# Mutating a minibinder against a Deltaproteobacteria HEPN domain-containing protein

The target is a HEPN domain-containing protein from a Deltaproteobacteria bacterium.

Target sequence: MIGEERMERVKAARKWMEMARSVLLKAKAAAGRDGVFYEDLCFDLYQAAERALIAYLFYLQQGLPPVRGLEVMLTHMSLRGIAVPEWMRDLVKLDRYASVPKWPWFQRPVSKTDYWEALDLAERILEWVEEAFESEEMVQKCHNGR

Starting binder sequence: MKSLYDRVREAIKKHGGDKKRVAKEIYNILKELISKLREEEEEVHRAKYIAFIAVLFFAMGDEELAEEVDENENLDDLLERLEKKLSKL

Co-folded model of the target and the binder:
Amino acid sequence: MIGEERMERVKAARKWMEMARSVLLKAKAAAGRDGVFYEDLCFDLYQAAERALIAYLFYLQQGLPPVRGLEVMLTHMSLRGIAVPEWMRDLVKLDRYASVPKWPWFQRPVSKTDYWEALDLAERILEWVEEAFESEEMVQKCHNGR
Amino acid sequence: MKSLYDRVREAIKKHGGDKKRVAKEIYNILKELISKLREEEEEVHRAKYIAFIAVLFFAMGDEELAEEVDENENLDDLLERLEKKLSKL
């Protein structure tokens, strides 16, 4: 029984990572093209990071909160005792992009430099989660609260 | 500028494993932030604060209540429900 539930959560985690990689690739493929706004690309990068964290929670066999937002998800992880590396705090910066499709009146212009920062964070979180899936050392760090 | 997440981390460190005190401090932080919310910013920030309230319900073990939180609910009403739940811990 436990093994079957764990396998289902691992399959879900893999699916979420596929979707994270897909939206990351979409943002990179469109970057720099005429008519493509950095606001839209950074929303995609926000989604990539969100999907990676969802994948991570599935992999850890953790409950998935019924919410959207990176700051909220990091809060959830911390309240559950899941280790959140210091660099991961920077993901909160991507939350400003979550409102792009709903509240454009709050958007400050998004620069090419903003895009590069968002891309670096999105790539870093995806790499980090993939390594955690395959690393006993990363699993031990999460278990020990480091 | 400290994020809400940074303040949550500090509360967890400050109170250790005392779930009631952590939850109450986060509640007070949310109450402060919501009281400062300007009308022109309400719709953008509303979803975030509702999500934090839901996560707090989730952390207190009430996953059913966390999933019942409606994005259209009044923030003051949600804070009152959270306060009531905290008083029963």

All structures and outcomes here are computed predictions, untested by experiment.

## Round 1: L4R and A54E

The L4R/A54E variant is predicted to engage the target less strongly than the parent sequence, the best design so far. In binder helix 1, Arg4 loses the backbone hydrogen bond that Leu4 makes to target Glu71, and neighbouring Tyr5 lets go of target Leu74 and Thr75. In helix 3, Glu54 reaches target Pro66. The loosened first helix may be the cause, and both mutations are dropped.

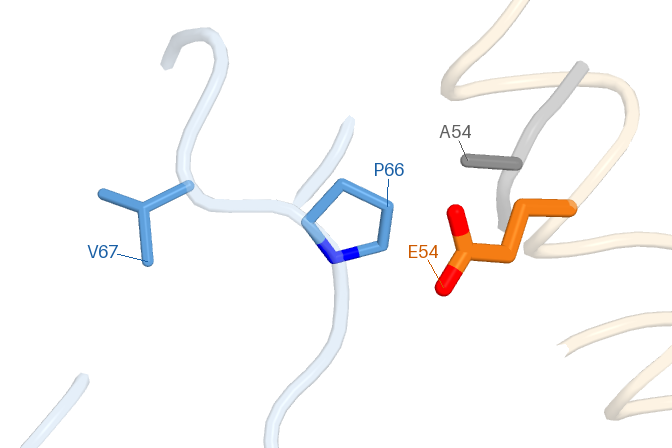
A54E beside target Pro66 and Val67, with the old side chain gray, the new one orange and target residues blue. The close-ups each come from a single predicted structure, whose polar contacts are dashed; only those that persist from model to model count as bonds in the text.

## Round 2: E43D and E67A

No real effect on affinity is expected from E43D with E67A. Shortening binder Glu43 removes its contact with target Trp103, and Ala67 only grazes target Pro66, where the glutamate rests. Both contacts seem dispensable, but the parent sequence stays.

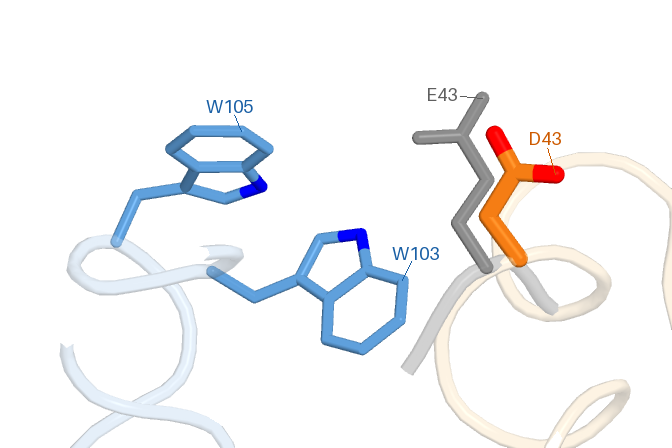
E43D near target Trp103 and Trp105.

## Round 3: I12M and A59V

Given I12M and A59V, the binder is predicted to bind less strongly. Met12 still lies against target Ser78 and Leu79, and Val59 against Leu79, while binder Tyr5 loses its hydrogen bond to Ser78. These small shifts do not clearly explain the result. Neither mutation is kept.

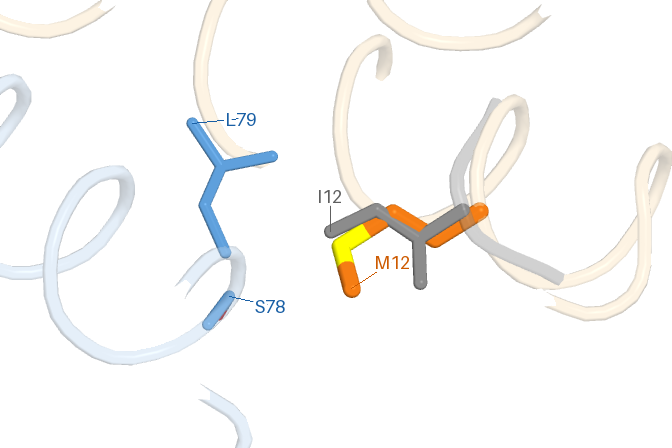
I12M beside target Ser78 and Leu79.

## Round 4: Y5H and A51Y

After Y5H and A51Y, the binder likely binds far more loosely, and the pair is discarded. In the parent sequence, Tyr5 spreads across target Glu71, Leu74, Thr75 and Arg89, while Ala51 sits against target Val67 and Val72. The variant cannot be placed reliably, so lost coverage at position 5 and a rigid ring crowding position 51 are only guesses.

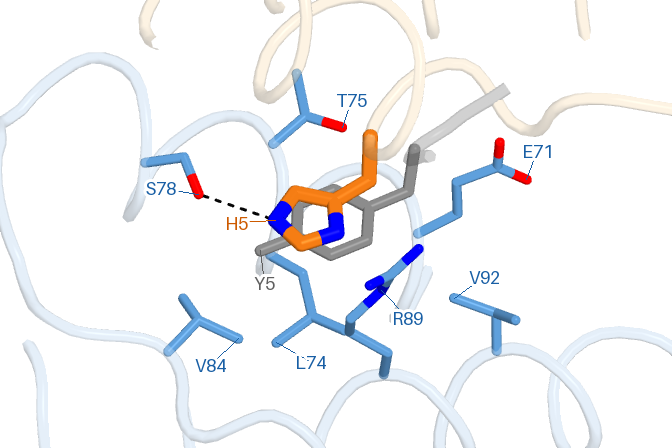
Y5H with target residues including Glu71, Leu74, Thr75, Ser78 and Arg89.

## Round 5: L4R and F58L

As for L4R with F58L, predicted binding is much looser, and the parent sequence stands. Binder Leu4 normally bonds through the backbone to target Glu71, and Phe58 covers target Gly63, Leu64, Pro65 and His76. No dependable arrangement emerges for the variant. The milder loss with L4R in round 1 casts suspicion on Leu58 without isolating it.

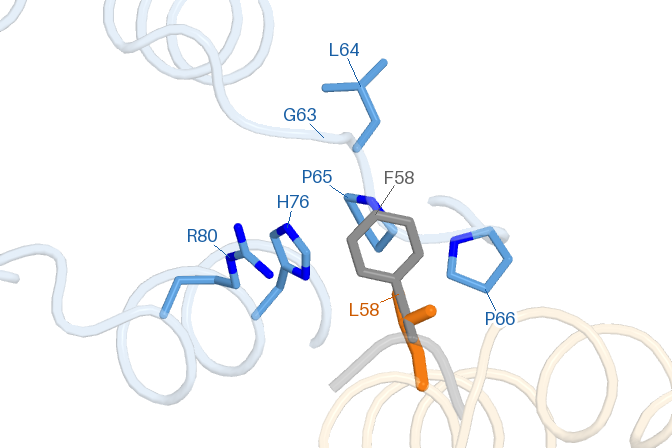
F58L beside the target's Gly63 to Pro66 stretch, His76 and Arg80.

## Round 6: V44A and E71S

With V44A and E71S, the modelled binder grips the target about the same. Ala44 keeps the valine's contacts with target Trp103 and Phe106, so a methyl group may suffice there. The binder's own position 71, in a loop, makes no lasting contact as glutamate or serine. Neither mutation goes forward.

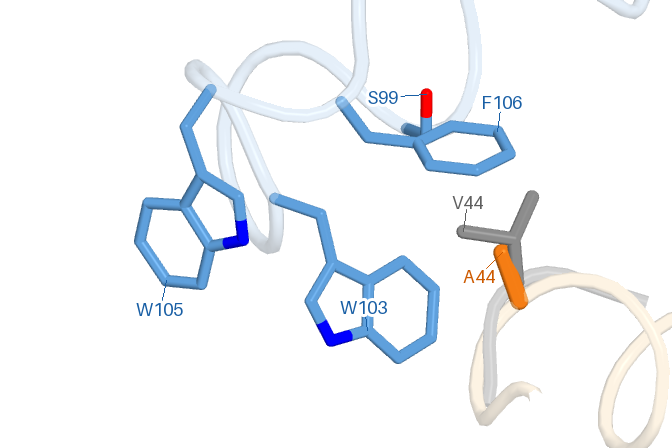
V44A near target Ser99, Trp103, Trp105 and Phe106.

## Round 7: L4V and H45Y

The L4V/H45Y variant is predicted to engage the target more strongly than the parent sequence. Binder Val4 keeps the backbone hydrogen bond to target Glu71 and now nestles against that residue too. Tyr45 reaches target Phe106, whereas His45 has no consistent partner. Either gain could help, with the aromatic pairing plausibly burying more nonpolar surface. This becomes the parent sequence.

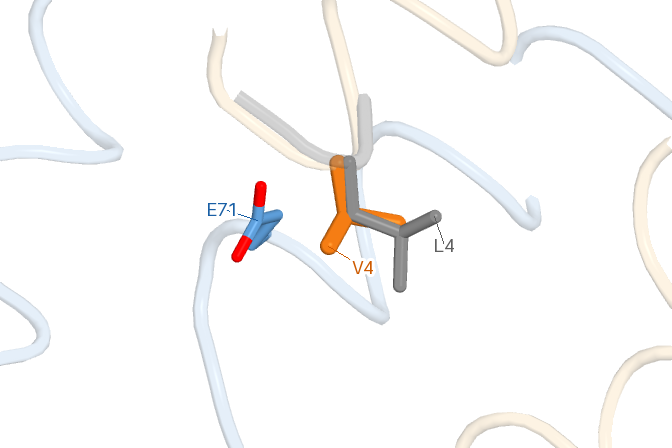
L4V beside target Glu71.

## Round 8: A51V and F58Y

The expected effect of A51V and F58Y on affinity is strongly detrimental, so both are rejected. Binder Val51 meets target Val67 and Val72, just as alanine does. Tyr58 retains target Pro65 and His76 but trades Gly63 for Pro66. The valine's branching or the tyrosine's hydroxyl may fit poorly, though the contacts hardly account for so large a loss.

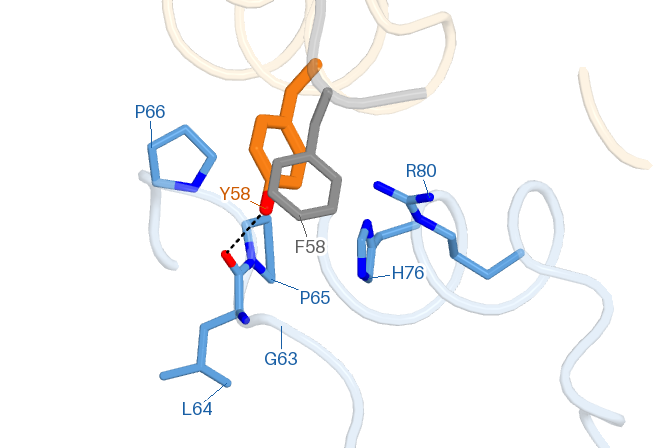
F58Y with target Gly63 through Pro66, His76 and Arg80.

## Round 9: I12S and V44W

Carrying I12S and V44W, the binder is expected to bind about as strongly. Ser12 gives up the isoleucine's contact with target Ser78. Trp44 leaves target Trp103 and Phe106 for Arg68, Gly69 and Ala98, and binder Tyr45 also loses Phe106. The large ring's new contacts may offset those losses. The parent sequence is unchanged.

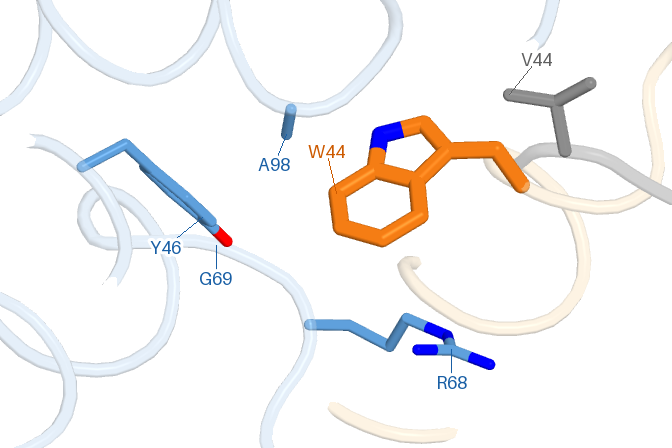
V44W near target Tyr46, Arg68, Gly69 and Ala98, with the old binder laid onto the new pose.

## Round 10: Y45E and A51G

After Y45E and A51G, predicted binding is far looser. Binder Glu45 abandons target Phe106, and Gly51 only brushes target Val67 and Val72, which the alanine methyl fits against. Both mutations remove nonpolar contact, and glycine may also destabilize helix 3. Neither is retained.

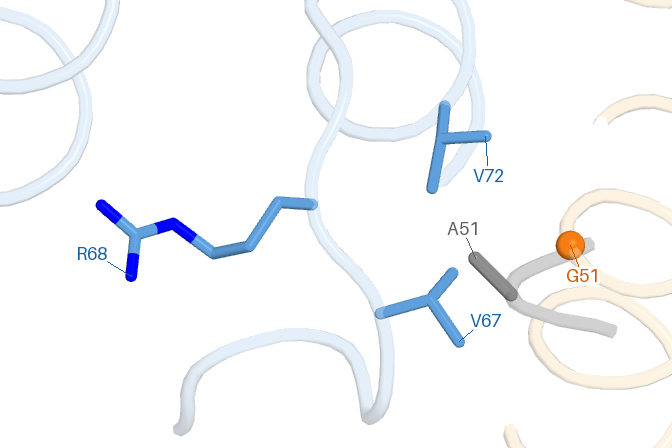
A51G beside target Val67, Arg68 and Val72.

## Round 11: R9Y and E43W

For R9Y with E43W, the prediction is looser binding, and the pair is dropped. Binder Tyr9 still touches target Arg89 but loses the arginine's salt bridge to Glu86 and hydrogen bond to the Val84 backbone. Position 43 goes from skimming target Trp103 to lying against Lys102 and Phe106. Binder Tyr45 loses Phe106, suggesting that the two rings compete for it.

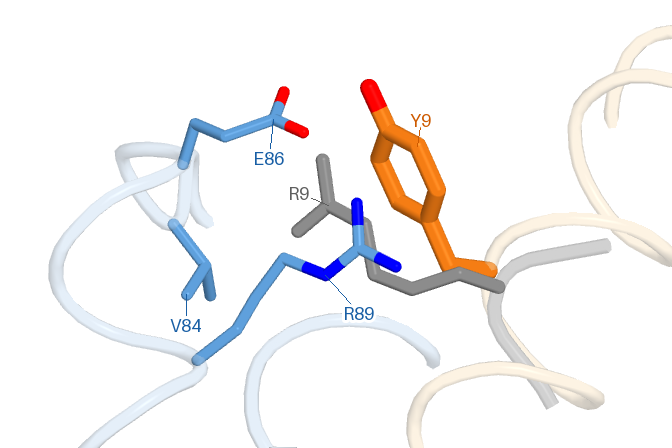
R9Y near target Val84, Glu86 and Arg89.

## Round 12: Y5I and Y45R

With Y5I and Y45R, the modelled grip is much worse. Binder Ile5 holds on to target Glu71, Leu74 and Thr75 but lacks the tyrosine's reach to Arg89 and Ser78. Arg45 loses target Phe106, as does binder Val44. Removing either aromatic ring could be responsible, and both tyrosines stay.

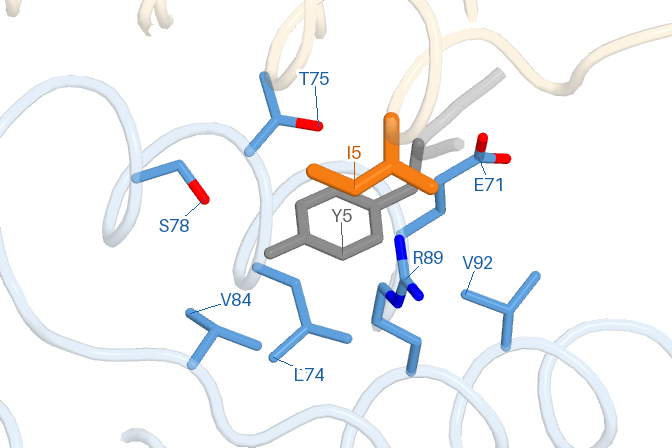
Y5I with target residues including Glu71, Leu74, Thr75, Ser78 and Arg89.

## Round 13: F52I and L56V

The F52I/L56V variant is computed to engage the target less strongly than the parent sequence and is set aside. In binder helix 3, Phe52 spans target Glu71, Val72 and Thr75, whereas Ile52 scarcely reaches Val72. Position 56 only grazes target Leu79 either way. The missing ring is the likelier cause, although Val56 may contribute.

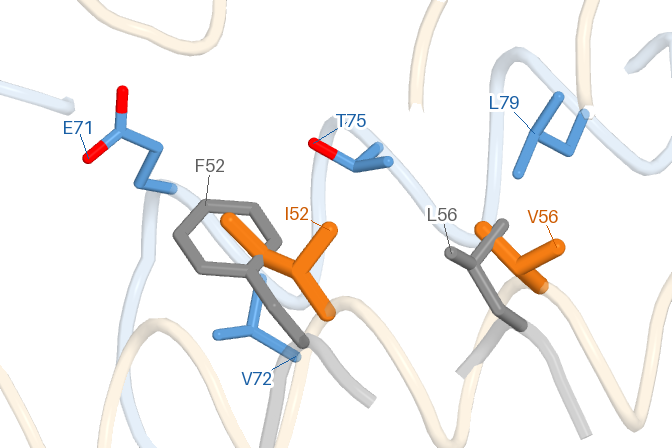
F52I and L56V beside target Glu71, Val72, Thr75 and Leu79.

## Round 14: I26K and Y45D

The predicted effect of I26K and Y45D on affinity is detrimental. In binder helix 2, Lys26 preserves the contact with target Leu79 but brings a charge near that hydrophobic side chain. Asp45 loses target Phe106, as glutamate and arginine do, suggesting that either charge is a poor substitute for the ring. The parent sequence stays.

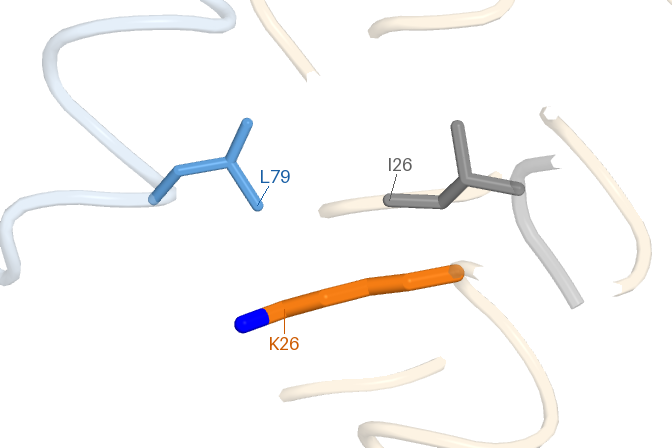
I26K beside target Leu79, with the old binder laid onto the new pose.

## Round 15: R9Q and L33Y

Given R9Q and L33Y, the binder is predicted to bind more strongly, and both enter the parent sequence. Gln9 gives up the arginine's links to target Val84 and Glu86 and replaces binder Tyr5 as hydrogen-bond partner of target Ser78. It also removes a positive charge beside target Arg89. Tyr9 does that too, in a losing pair, so charge relief may not be enough alone. Binder Tyr33, like the leucine, stays off the target, but could act through helix 2.

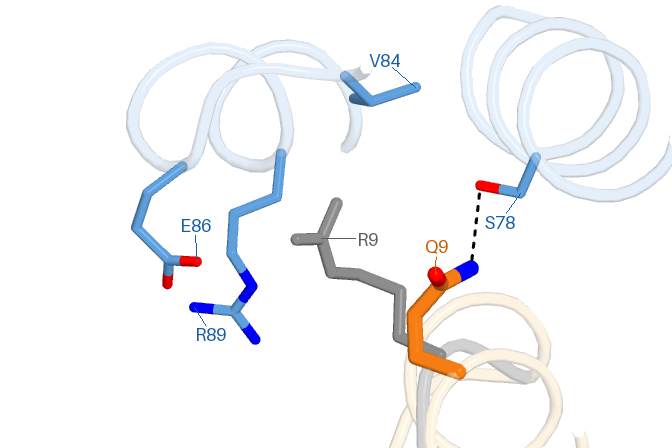
R9Q near target Ser78, Val84, Glu86 and Arg89.

## Round 16: I26Y and A51M

After I26Y and A51M, the binder likely binds as before. Tyr26 adds target Thr75 to the existing Leu79 contact, and Met51 adds target Arg68 to Val67 and Val72. Flexible methionine may fit where tyrosine or valine would struggle. The added contacts bring no predicted gain, and neither mutation is adopted.

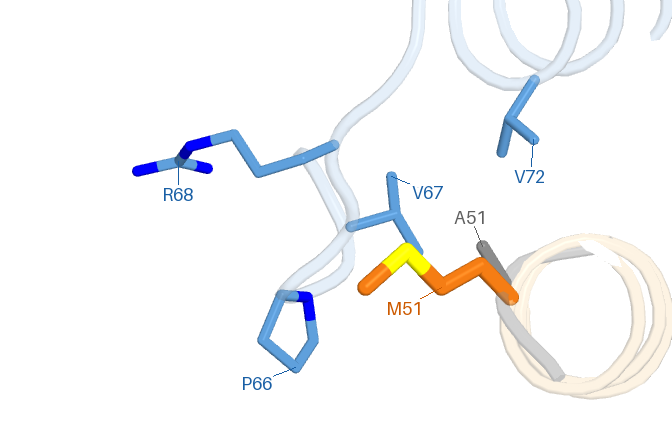
A51M beside target Pro66, Val67, Arg68 and Val72.

## Round 17: E41Q and F58W

As for E41Q with F58W, modelled binding is far looser, and both are rejected. Binder Gln41 loses only a glancing contact with target Phe106. Trp58 keeps target Pro65 and gains Pro66 but leaves Gly63, His76 and Arg80. The salt bridge from binder Lys48 to target Glu71 also breaks, so the bulky indole may be displacing helix 3.

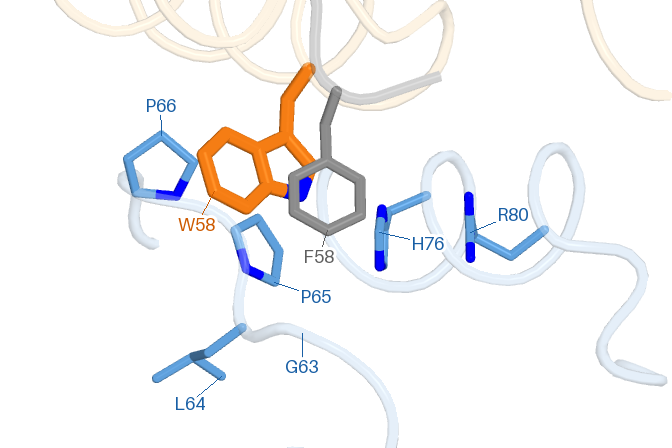
F58W near target Gly63 through Pro66, His76 and Arg80.

## Round 18: A23L and F58I

With A23L and F58I, the binder is predicted to grip the target better, and both are kept. Ile58 retains target His76 while releasing Gly63, Pro65 and Arg80, and binder Ala51 and Ala54 now settle against target Pro66. Isoleucine may let helix 3 seat more closely, but the poor showing of the Leu58 pair cautions against crediting size alone. Binder Leu23, like the alanine, has no lasting target contact and might improve packing around helix 2.

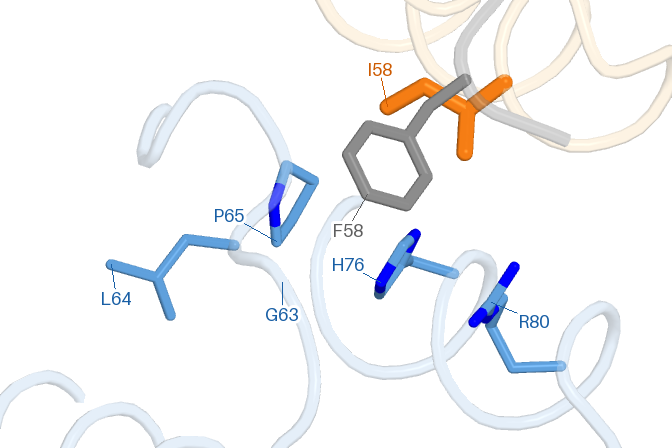
F58I beside target Gly63, Leu64, Pro65, His76 and Arg80.

## The design with L4V, R9Q, A23L, L33Y, H45Y and F58I

The round 18 variant is the best overall and is predicted to bind far better than the starting binder.

Final sequence: MKSVYDRVQEAIKKHGGDKKRVLKEIYNILKEYISKLREEEEEVYRAKYIAFIAVLFIAMGDEELAEEVDENENLDDLLERLEKKLSKL

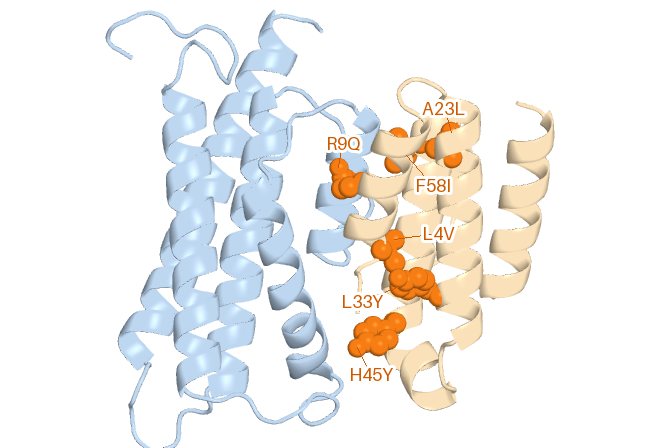
The whole final complex, with the target pale blue, the binder pale orange and side chains that differ from the start as orange spheres.

## What this target wants from a binder

The predictions favor covering the target's helical face from Glu71 to Leu79 with binder helices 1 and 3. In helix 1, that means a compact Val4 by target Glu71, a broad aromatic Tyr5, an acidic Asp6 opposite target Arg89, and a neutral, polar Gln9 for target Ser78. In helix 3, Lys48 pairs with target Glu71, and the Phe52 ring covers target Val72 and Thr75. Nonpolar binder residues Ile26 and Ala59 meet target Leu79, while Val55 and Ile58 meet target His76.

At the target's loops, the favored design puts small Ala51 and Ala54 against target Pro66, nonpolar Val44 against target Trp103 and Phe106, and Tyr45 against Phe106 with a hydrogen bond to target Gln107. The binder's own Glu71 ends up in a salt bridge with target Arg68.

The predictions disfavor variants that replace Tyr5 or Phe52, put arginine at position 4 or any charge at 45, or put glycine, valine or tyrosine at 51. Position 58 looks sensitive to shape, with leucine, tyrosine and tryptophan all appearing in large predicted losses. Because every mutation comes paired with another, these single-position preferences remain inferences.